Designing a minibinder for 5-carboxymethyl-2-hydroxymuconate Delta-isomerase

The surface this binder covers is mostly helical, with small alanine, glycine and threonine residues set among leucines and arginines. It belongs to 5-carboxymethyl-2-hydroxymuconate Delta-isomerase from Paraburkholderia. All structures and binding effects described here come from computation, and none from laboratory measurement.

Target sequence: MPQVRLECSSNLDSQFNPEQTLLRLNEALIDSGLFNEVDIKSRIIRCERFLIGRSTEDHAFVHLQIIILSGRDTATKAGLSARMLTALRDCFEPLAGVQTQLGVQVLDNERETYSKEFV

Starting minibinder, 70 residues: SASRIADYYSREPFDLIARFFLQQRGIPVAPEKGAGMRQALALLERDPEAARRFERDFGITAEHLRRALQ

The predicted pose of the binder on its target:
């Protein structure tokens, strides 16, 4: 870990570069000093169908979910969340006439139930 | 238009973020509530590099911390 999931509403395709965004997000995680570089696995999930309130017009969202092993204190998780929100904001161009919500969620994964192997 | 991160946050998240920043720099933080913001503000006011780094990384300025401490 970490597992990094970037969920984007489908109306944002022209507002970011997918490959560059994943790289910049991973670089921000590496720079945090909290993780080994090769443990960071990121992907983009394009939400082809989405709804914000009662409309898909004039609204967009980006949800960055970061799943980490448990044991980090609250200040670390809050700081990581805020740092990654800044990195995320820098990856997206504003879309005229559309209010875009950017959010970061840091989740704990229970250490004792996580299994991993190199092959 | 995009909102600045500081427009979204309030006092409690600022203290946690400030604690994280100080921890990353190896600076011990006192345990009482608000100590992160006070210690970070003191650092930002005397160290322009720290102030630029804090704003770059978190979207928060010394002025945001000062207002939150009032």
């Amino acid at each position: 870990m970490p597992q990094v999931r970037l969920e984007c509403s489908s109306n944002l395709d022209s507002q970011f570069n997918p490959e560059q965004t994943l790289l910049r997000l991973n670089e921000a995680l590496i720079d945090s000093g909290l993780f080994n570089e090769v443990d960071i696995k990121s992907r983009i999930i394009r939400c082809e169908r989405f709804l914000i309130g009662r409309s898909t017009e004039d609204h967009a969202f980006v949800h960055l979910q970061i799943i980490i092993l448990s044991g980090r204190d609250t200040a670390t998780k809050a700081g990581l969340s805020a740092r990654m929100l800044t990195a995320l904001r820098d990856c997206f161009e504003p879309l005229a006439g559309v209010q875009t919500q950017l959010g970061v969620q840091v989740l704990d994964n229970e250490r004792e139930t996580y299994s991993k192997e190199f092959v | 238009s995009a909102s600045r991160i500081a427009d979204y946050y309030s006092r409690e998240p600022f203290d946690l973020i400030a604690r994280f920043f100080l921890q990353q720099r190896g600076i011990p933080v006192a345990p009482e509530k608000g100590a992160g913001m006070r210690q970070a503000l003191a650092l930002l006011e005397r160290d322009p590099e720290a102030a630029r780094r804090f704003e770059r990384d978190f979207g928060i300025t010394a002025e945001h911390l000062r207002r939150a401490l009032q």

The site runs along the target from D73 to R89 and also takes in S32 and L34. Each candidate makes one or more swaps in the binder and is compared with the baseline, the best design up to that point.

1. What happens when L16A and Q23N are made together in the binder's second helix? The pair is predicted to be deleterious. In the baseline, L16 rests against target T74, A75 and A78, while Q23 only grazes D73, A75 and T76. The candidate cannot be placed reliably on the target. Alanine may be too short to cover the leucine's patch, though either swap could be responsible.

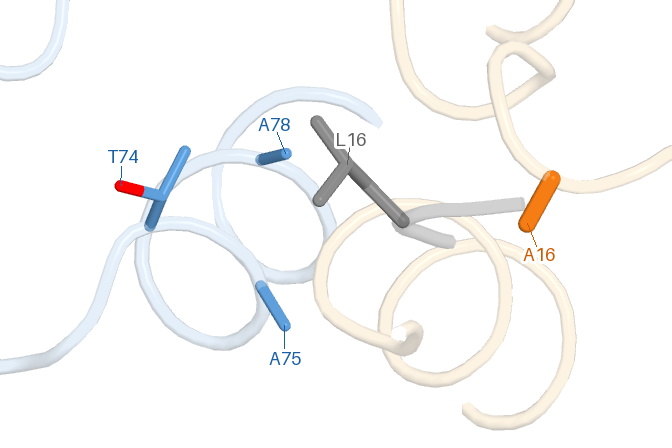
L16A is overlaid on the baseline pose near target T74, A75 and A78, with the old side chain gray, the new one orange and target residues blue. Here and below, any dashes link polar atoms that lie close in one sampled model; only those that persist from model to model count as bonds in the text.

2. How does I5P, in the first helix, fare? It is predicted to be deleterious. Binder I5 makes a hydrophobic contact with target L85, and with proline there the model finds no convincing complex. Proline has less reach and no backbone NH for helical hydrogen bonding, so it may disturb both the contact and the helix.

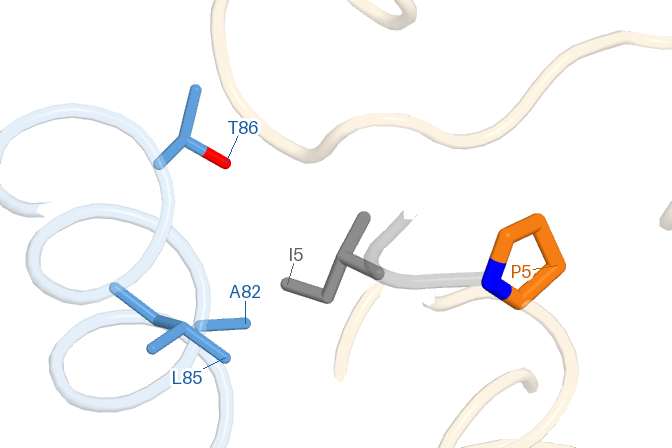
I5P is overlaid on the baseline pose beside target A82, L85 and T86.

3. What follows from Q23R in the second helix with D57R in the fourth? The prediction is deleterious. Binder D57 lies against target R83, forms a salt bridge with it and hydrogen-bonds through its backbone to T86; Q23 is peripheral. After the swaps, the binder's position is uncertain. A positive charge facing R83 is a plausible cause, but Q23R may also contribute.

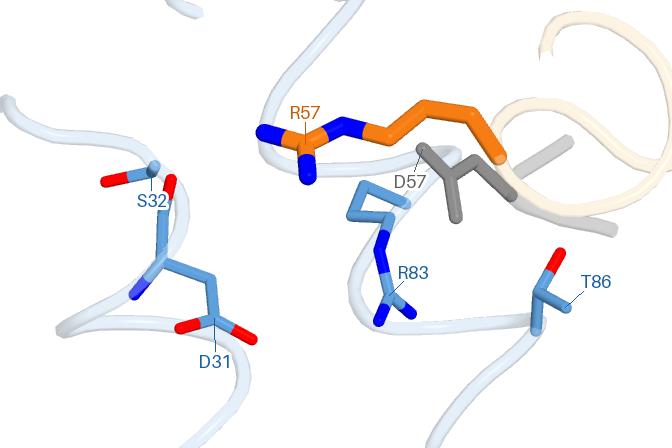
D57R is shown on the baseline pose with target D31, S32, R83 and T86.

4. What do the neighboring swaps D57T and F58E do? Together they are predicted to be deleterious, and no dependable binding mode emerges. Threonine cannot make D57's salt bridge to target R83. Glutamate puts a charge where the F58 ring covers target G79, A82 and R83, and burying a charge is usually costly. The two effects cannot be separated here.

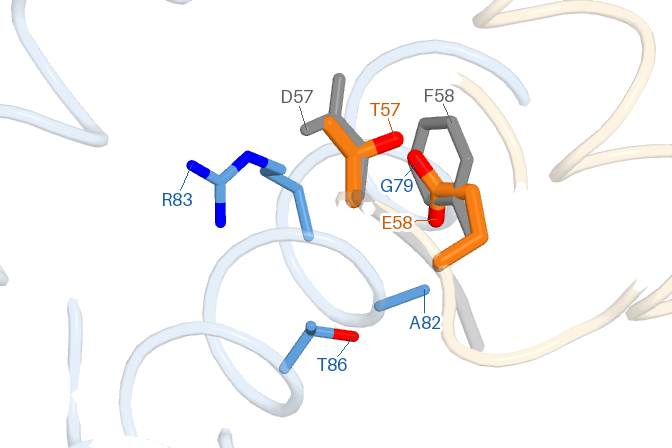
D57T and F58E are superimposed on the baseline pose near target G79, A82, R83 and T86.

5. What is the effect of I17F, in the second helix? This swap is predicted to be deleterious. Binder I17 sits against target A82, whereas the phenylalanine version has no well-defined place on the target. Both residues are hydrophobic, so the likely problem is shape: a rigid ring may not fit where isoleucine does.

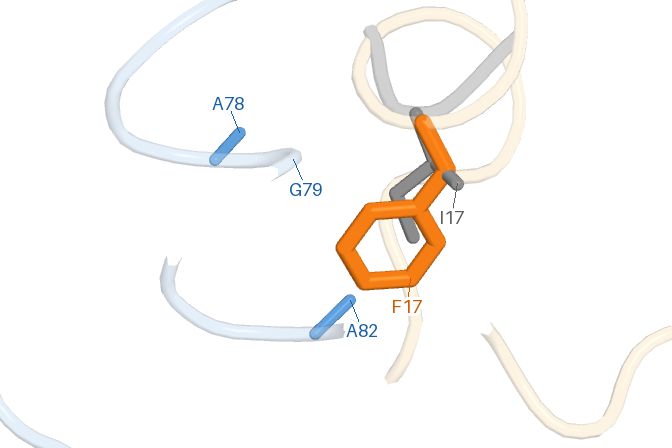
I17F appears on the baseline pose beside target A78, G79 and A82.

6. How does the binder respond to L16Y with I17E? The combination is predicted to be deleterious. The original side chains cover target T74, A75, A78 and A82, and the model cannot settle on a complex without them. Tyrosine adds bulk and glutamate brings charge to a nonpolar contact; either could spoil the fit.

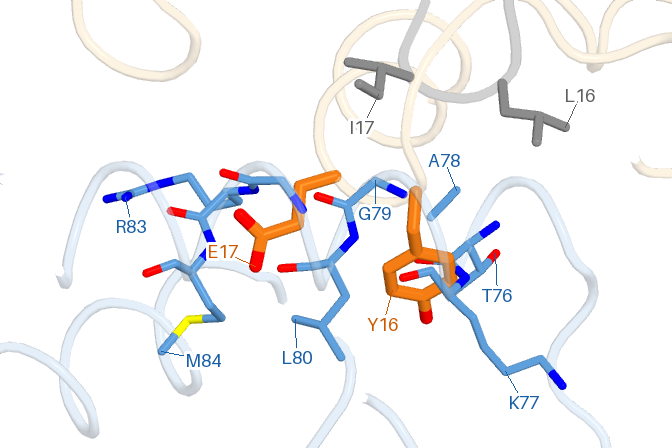
L16Y and I17E are overlaid on the baseline pose along the target stretch from T76 to M84.

7. What about Y9E, in the loop after the first helix? A deleterious effect is predicted. Binder Y9 leans on target A82, but the glutamate candidate yields no trustworthy arrangement. An alanine methyl group can nestle against an aromatic ring and offers nothing to a carboxylate, which may account for the result.

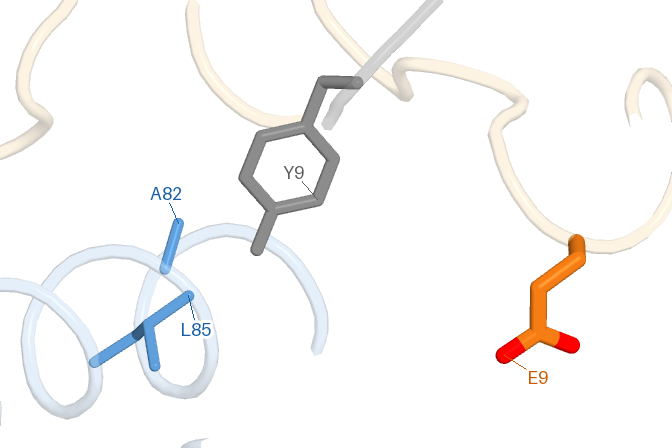
Y9E is shown on the baseline pose near target A82 and L85.

8. What does F14L do, early in the second helix? It is predicted to be beneficial, and the candidate becomes the baseline. Neither phenylalanine nor leucine here keeps a lasting contact with the target, and binder Y9 actually loses its firm contact with target A82. The contacts do not explain the gain, which might arise within the binder itself.

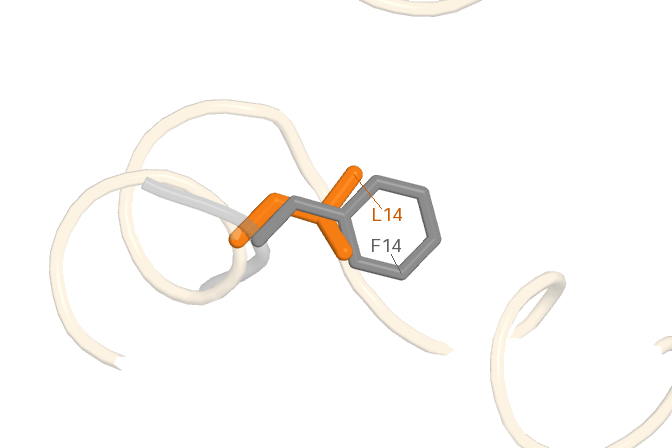
F14L is seen close up, with no target residue near enough to draw.

9. Where does Y8G, in the first helix, leave the design? The swap is predicted to be neutral and is not carried forward. Position 8 stays clear of sustained target contact with either residue, which fits the idea that this tyrosine adds little to the interface.

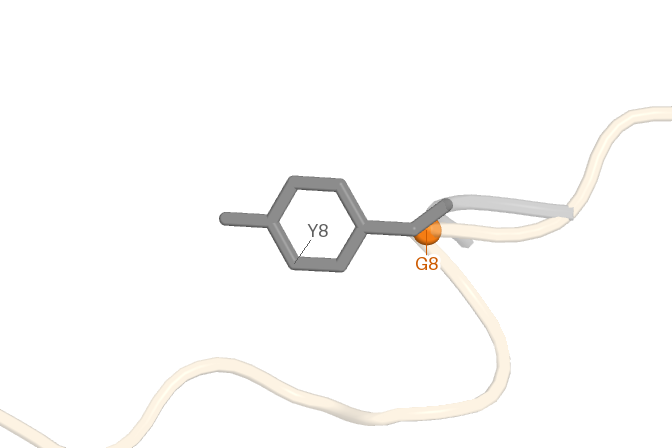
Y8G is shown without target residues, as none lies close enough.

10. What comes of pairing S1N, at the N-terminus, with I17F? The pair is predicted to be strongly deleterious. In the current baseline, the S1 backbone hydrogen-bonds to target R89 and I17 touches A82; the candidate has no reliable placement. I17F is unfavorable alone in candidate 5, making it the likelier cause, although S1N is never tested separately.

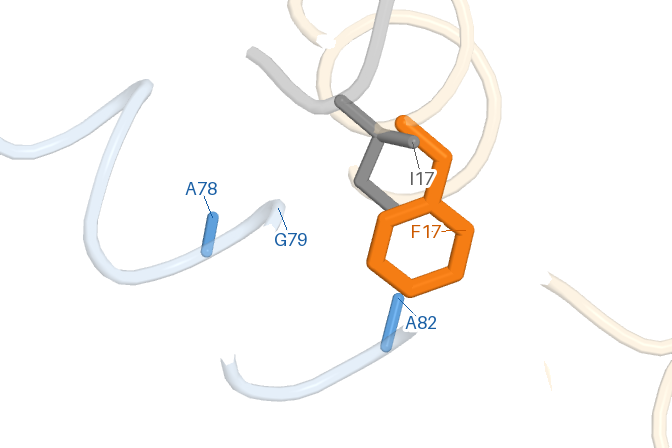
I17F is shown with target A78, G79 and A82.

11. How do D7E and Y8G behave together in the first helix? They are predicted to be beneficial, and both join F14L in the baseline. Neither position engages the target consistently, before or after. Since Y8G alone is neutral, the gain seems to come from D7E or from the combination. Glutamate generally suits helices better than aspartate, but the contacts offer no explanation.

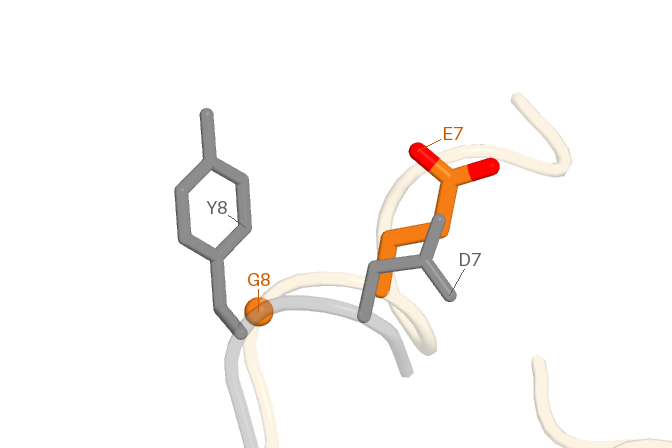
D7E and Y8G are shown, with the target too distant to draw.

12. What does the loop swap Y9R bring? It is predicted to be strongly deleterious. Binder Y9 only brushes target A82 and L85 in this baseline. Arginine holds no stable contact, and binder I5 also loses a contact with target R89. With Y9E, this suggests that either charge is unwelcome here, or that the ring helps position this end of the binder.

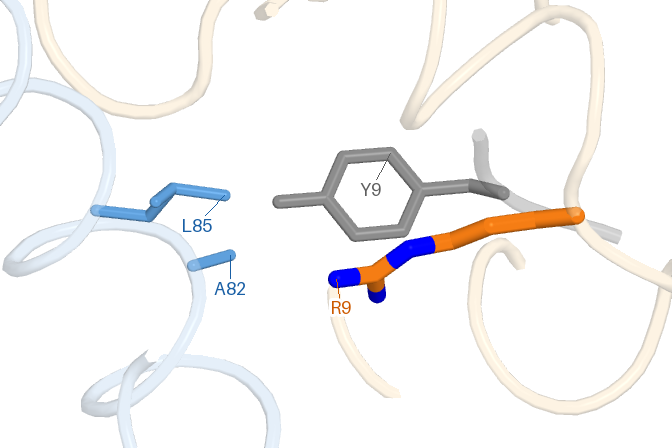
Y9R is shown beside target A82 and L85.

13. How does F20H, in the second helix, turn out? The predicted effect is strongly deleterious. Binder F20 now lies across target L34, T76 and G79, and histidine leaves the complex poorly defined. Because glycine has no side chain, a flat ring can approach the target helix closely. Histidine's smaller, polar ring probably suits that spot less well.

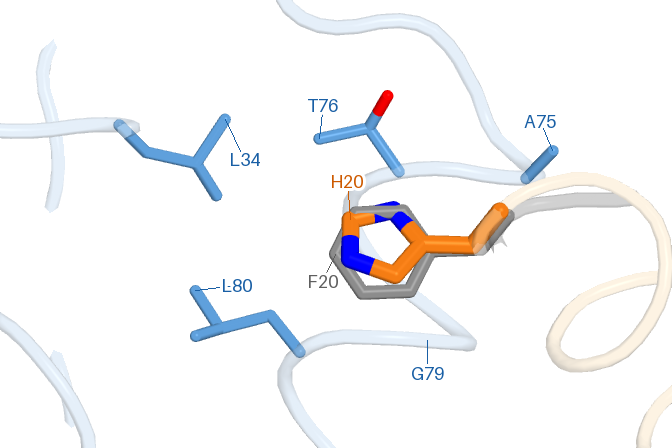
F20H is overlaid on the baseline pose among target L34, A75, T76, G79 and L80.

14. What results from L16V with Q23F, both in the second helix? This combination is predicted to be strongly deleterious, with no credible docked arrangement. Valine shortens the side chain covering target T74, A75 and A78, while phenylalanine replaces a glutamine that skims D73, A75 and T76. Lost reach or added bulk could be at fault.

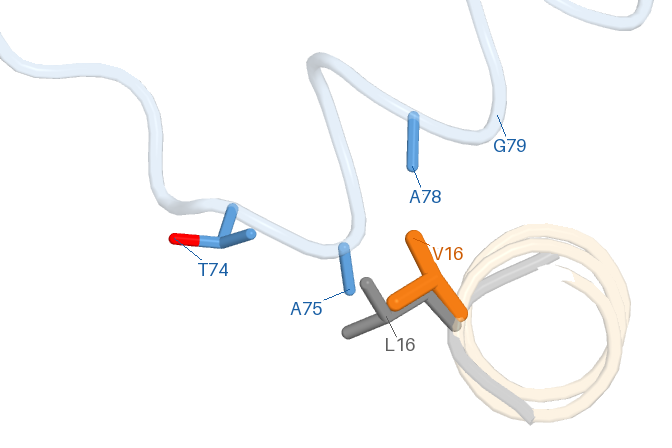
L16V is placed on the baseline pose near target T74, A75, A78 and G79.

15. What happens with F20Y and Q23E in that same helix? They are predicted to be strongly deleterious, and the binder's placement becomes doubtful. Tyrosine adds a hydroxyl to the ring that meets target L34, T76 and G79, perhaps with no room or partner for it. Glutamate brings negative charge near target D73. Neither swap is isolated.

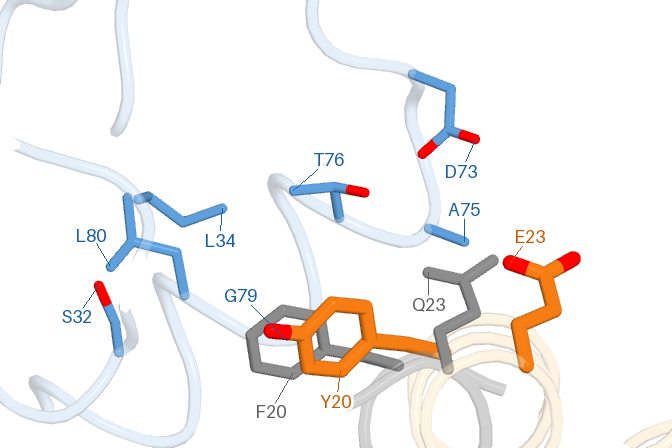
F20Y and Q23E are shown with target S32, L34, D73, A75, T76, G79 and L80.

16. How does D57E, in the fourth helix, compare with the baseline? It is predicted to be deleterious. Yet glutamate keeps the contact and salt bridge with target R83 and the backbone hydrogen bond to T86. Binder F20 even gains a contact with A75, and the F58 and G59 backbones gain hydrogen bonds to T86. These contacts do not account for the decline; aspartate's shorter reach may simply fit better.

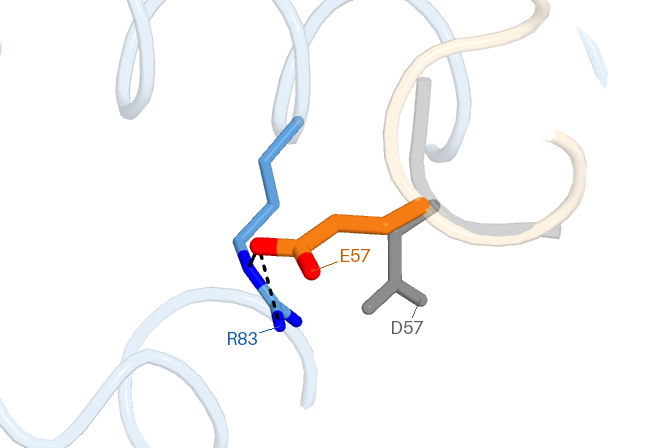
D57E is shown next to target R83.

17. What is the effect of F20W in the second helix? A strongly deleterious outcome is predicted. Phenylalanine fits against target L34, T76 and G79, but with tryptophan the model reaches no convincing complex. Smaller and larger rings both fare badly here, which suggests a need for phenylalanine's particular size and lack of polar atoms.

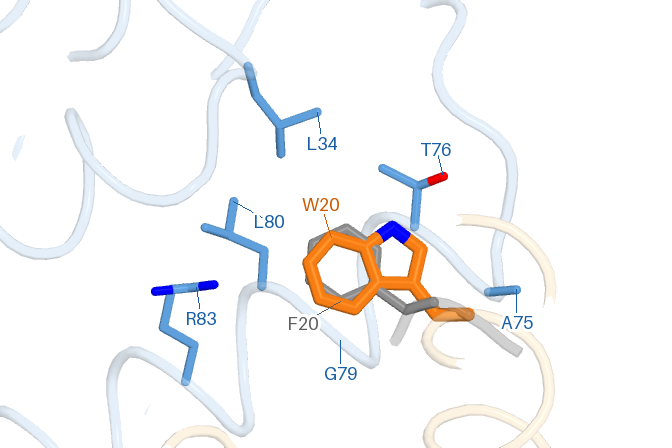
F20W is superimposed on the baseline pose with target L34, A75, T76, G79, L80 and R83.

18. What does P13Q do at the start of the second helix? It is predicted to be strongly beneficial and is kept. Neither residue at position 13 holds a contact with the target, but binder Y9 regains its firm contact with target A82. Removing proline's backbone constraint may let the preceding loop settle more favorably, an indirect effect.

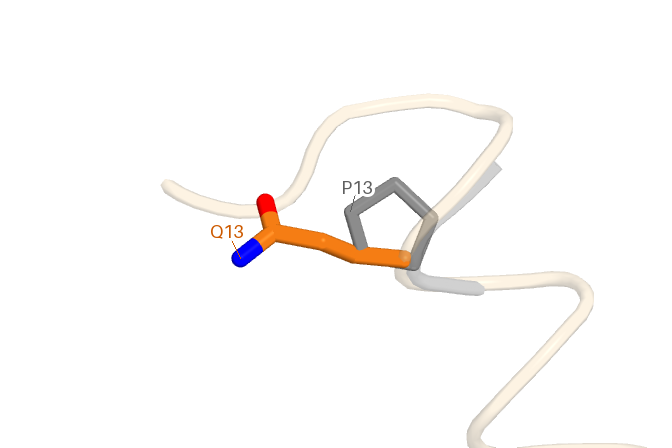
P13Q is seen close up, with no target residue within drawing range.

The best design overall is candidate 18, which carries D7E, Y8G, P13Q and F14L. It is predicted to bind far better than the starting design, and its interface is modelled with confidence.

Final sequence: SASRIAEGYSREQLDLIARFFLQQRGIPVAPEKGAGMRQALALLERDPEAARRFERDFGITAEHLRRALQ

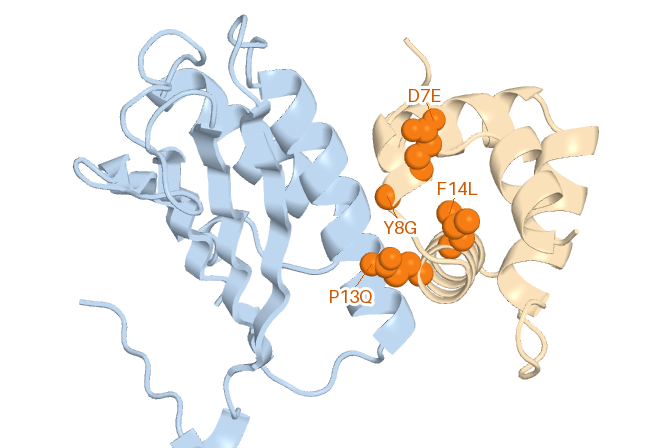
The whole final complex is shown with the target pale blue, the binder pale orange and the side chains that differ from the start as orange spheres.

The predictions favor a close-fitting, largely nonpolar cover for the target's helix. Binder I5 meets L85 and T86, Y9 meets A82 and L85, L16 covers T74, A75 and A78, and I17 rests on A82. Phenylalanines at 20 and 58 both lie over G79, with F20 also reaching L34 and T76, and F58 reaching A82 and R83. On the polar side, D57 pairs with R83 and hydrogen-bonds through its backbone to T86, while Q24 hydrogen-bonds to the backbone of S32.

For this target, the predictions support branched aliphatic side chains at binder positions 5, 16 and 17, tyrosine at 9, phenylalanine at 20 and 58, and aspartate at 57. The evidence is less direct for 16 and 58, which change only in pairs, and Q24 is never varied. The predictions disfavor proline at 5, charge at 9, an aromatic ring at 17, other rings at 20 and even a longer acid at 57. Every retained swap lies off the contact surface, so the favored approach is to preserve the contacting side chains and refine the nearby residues that may help position them.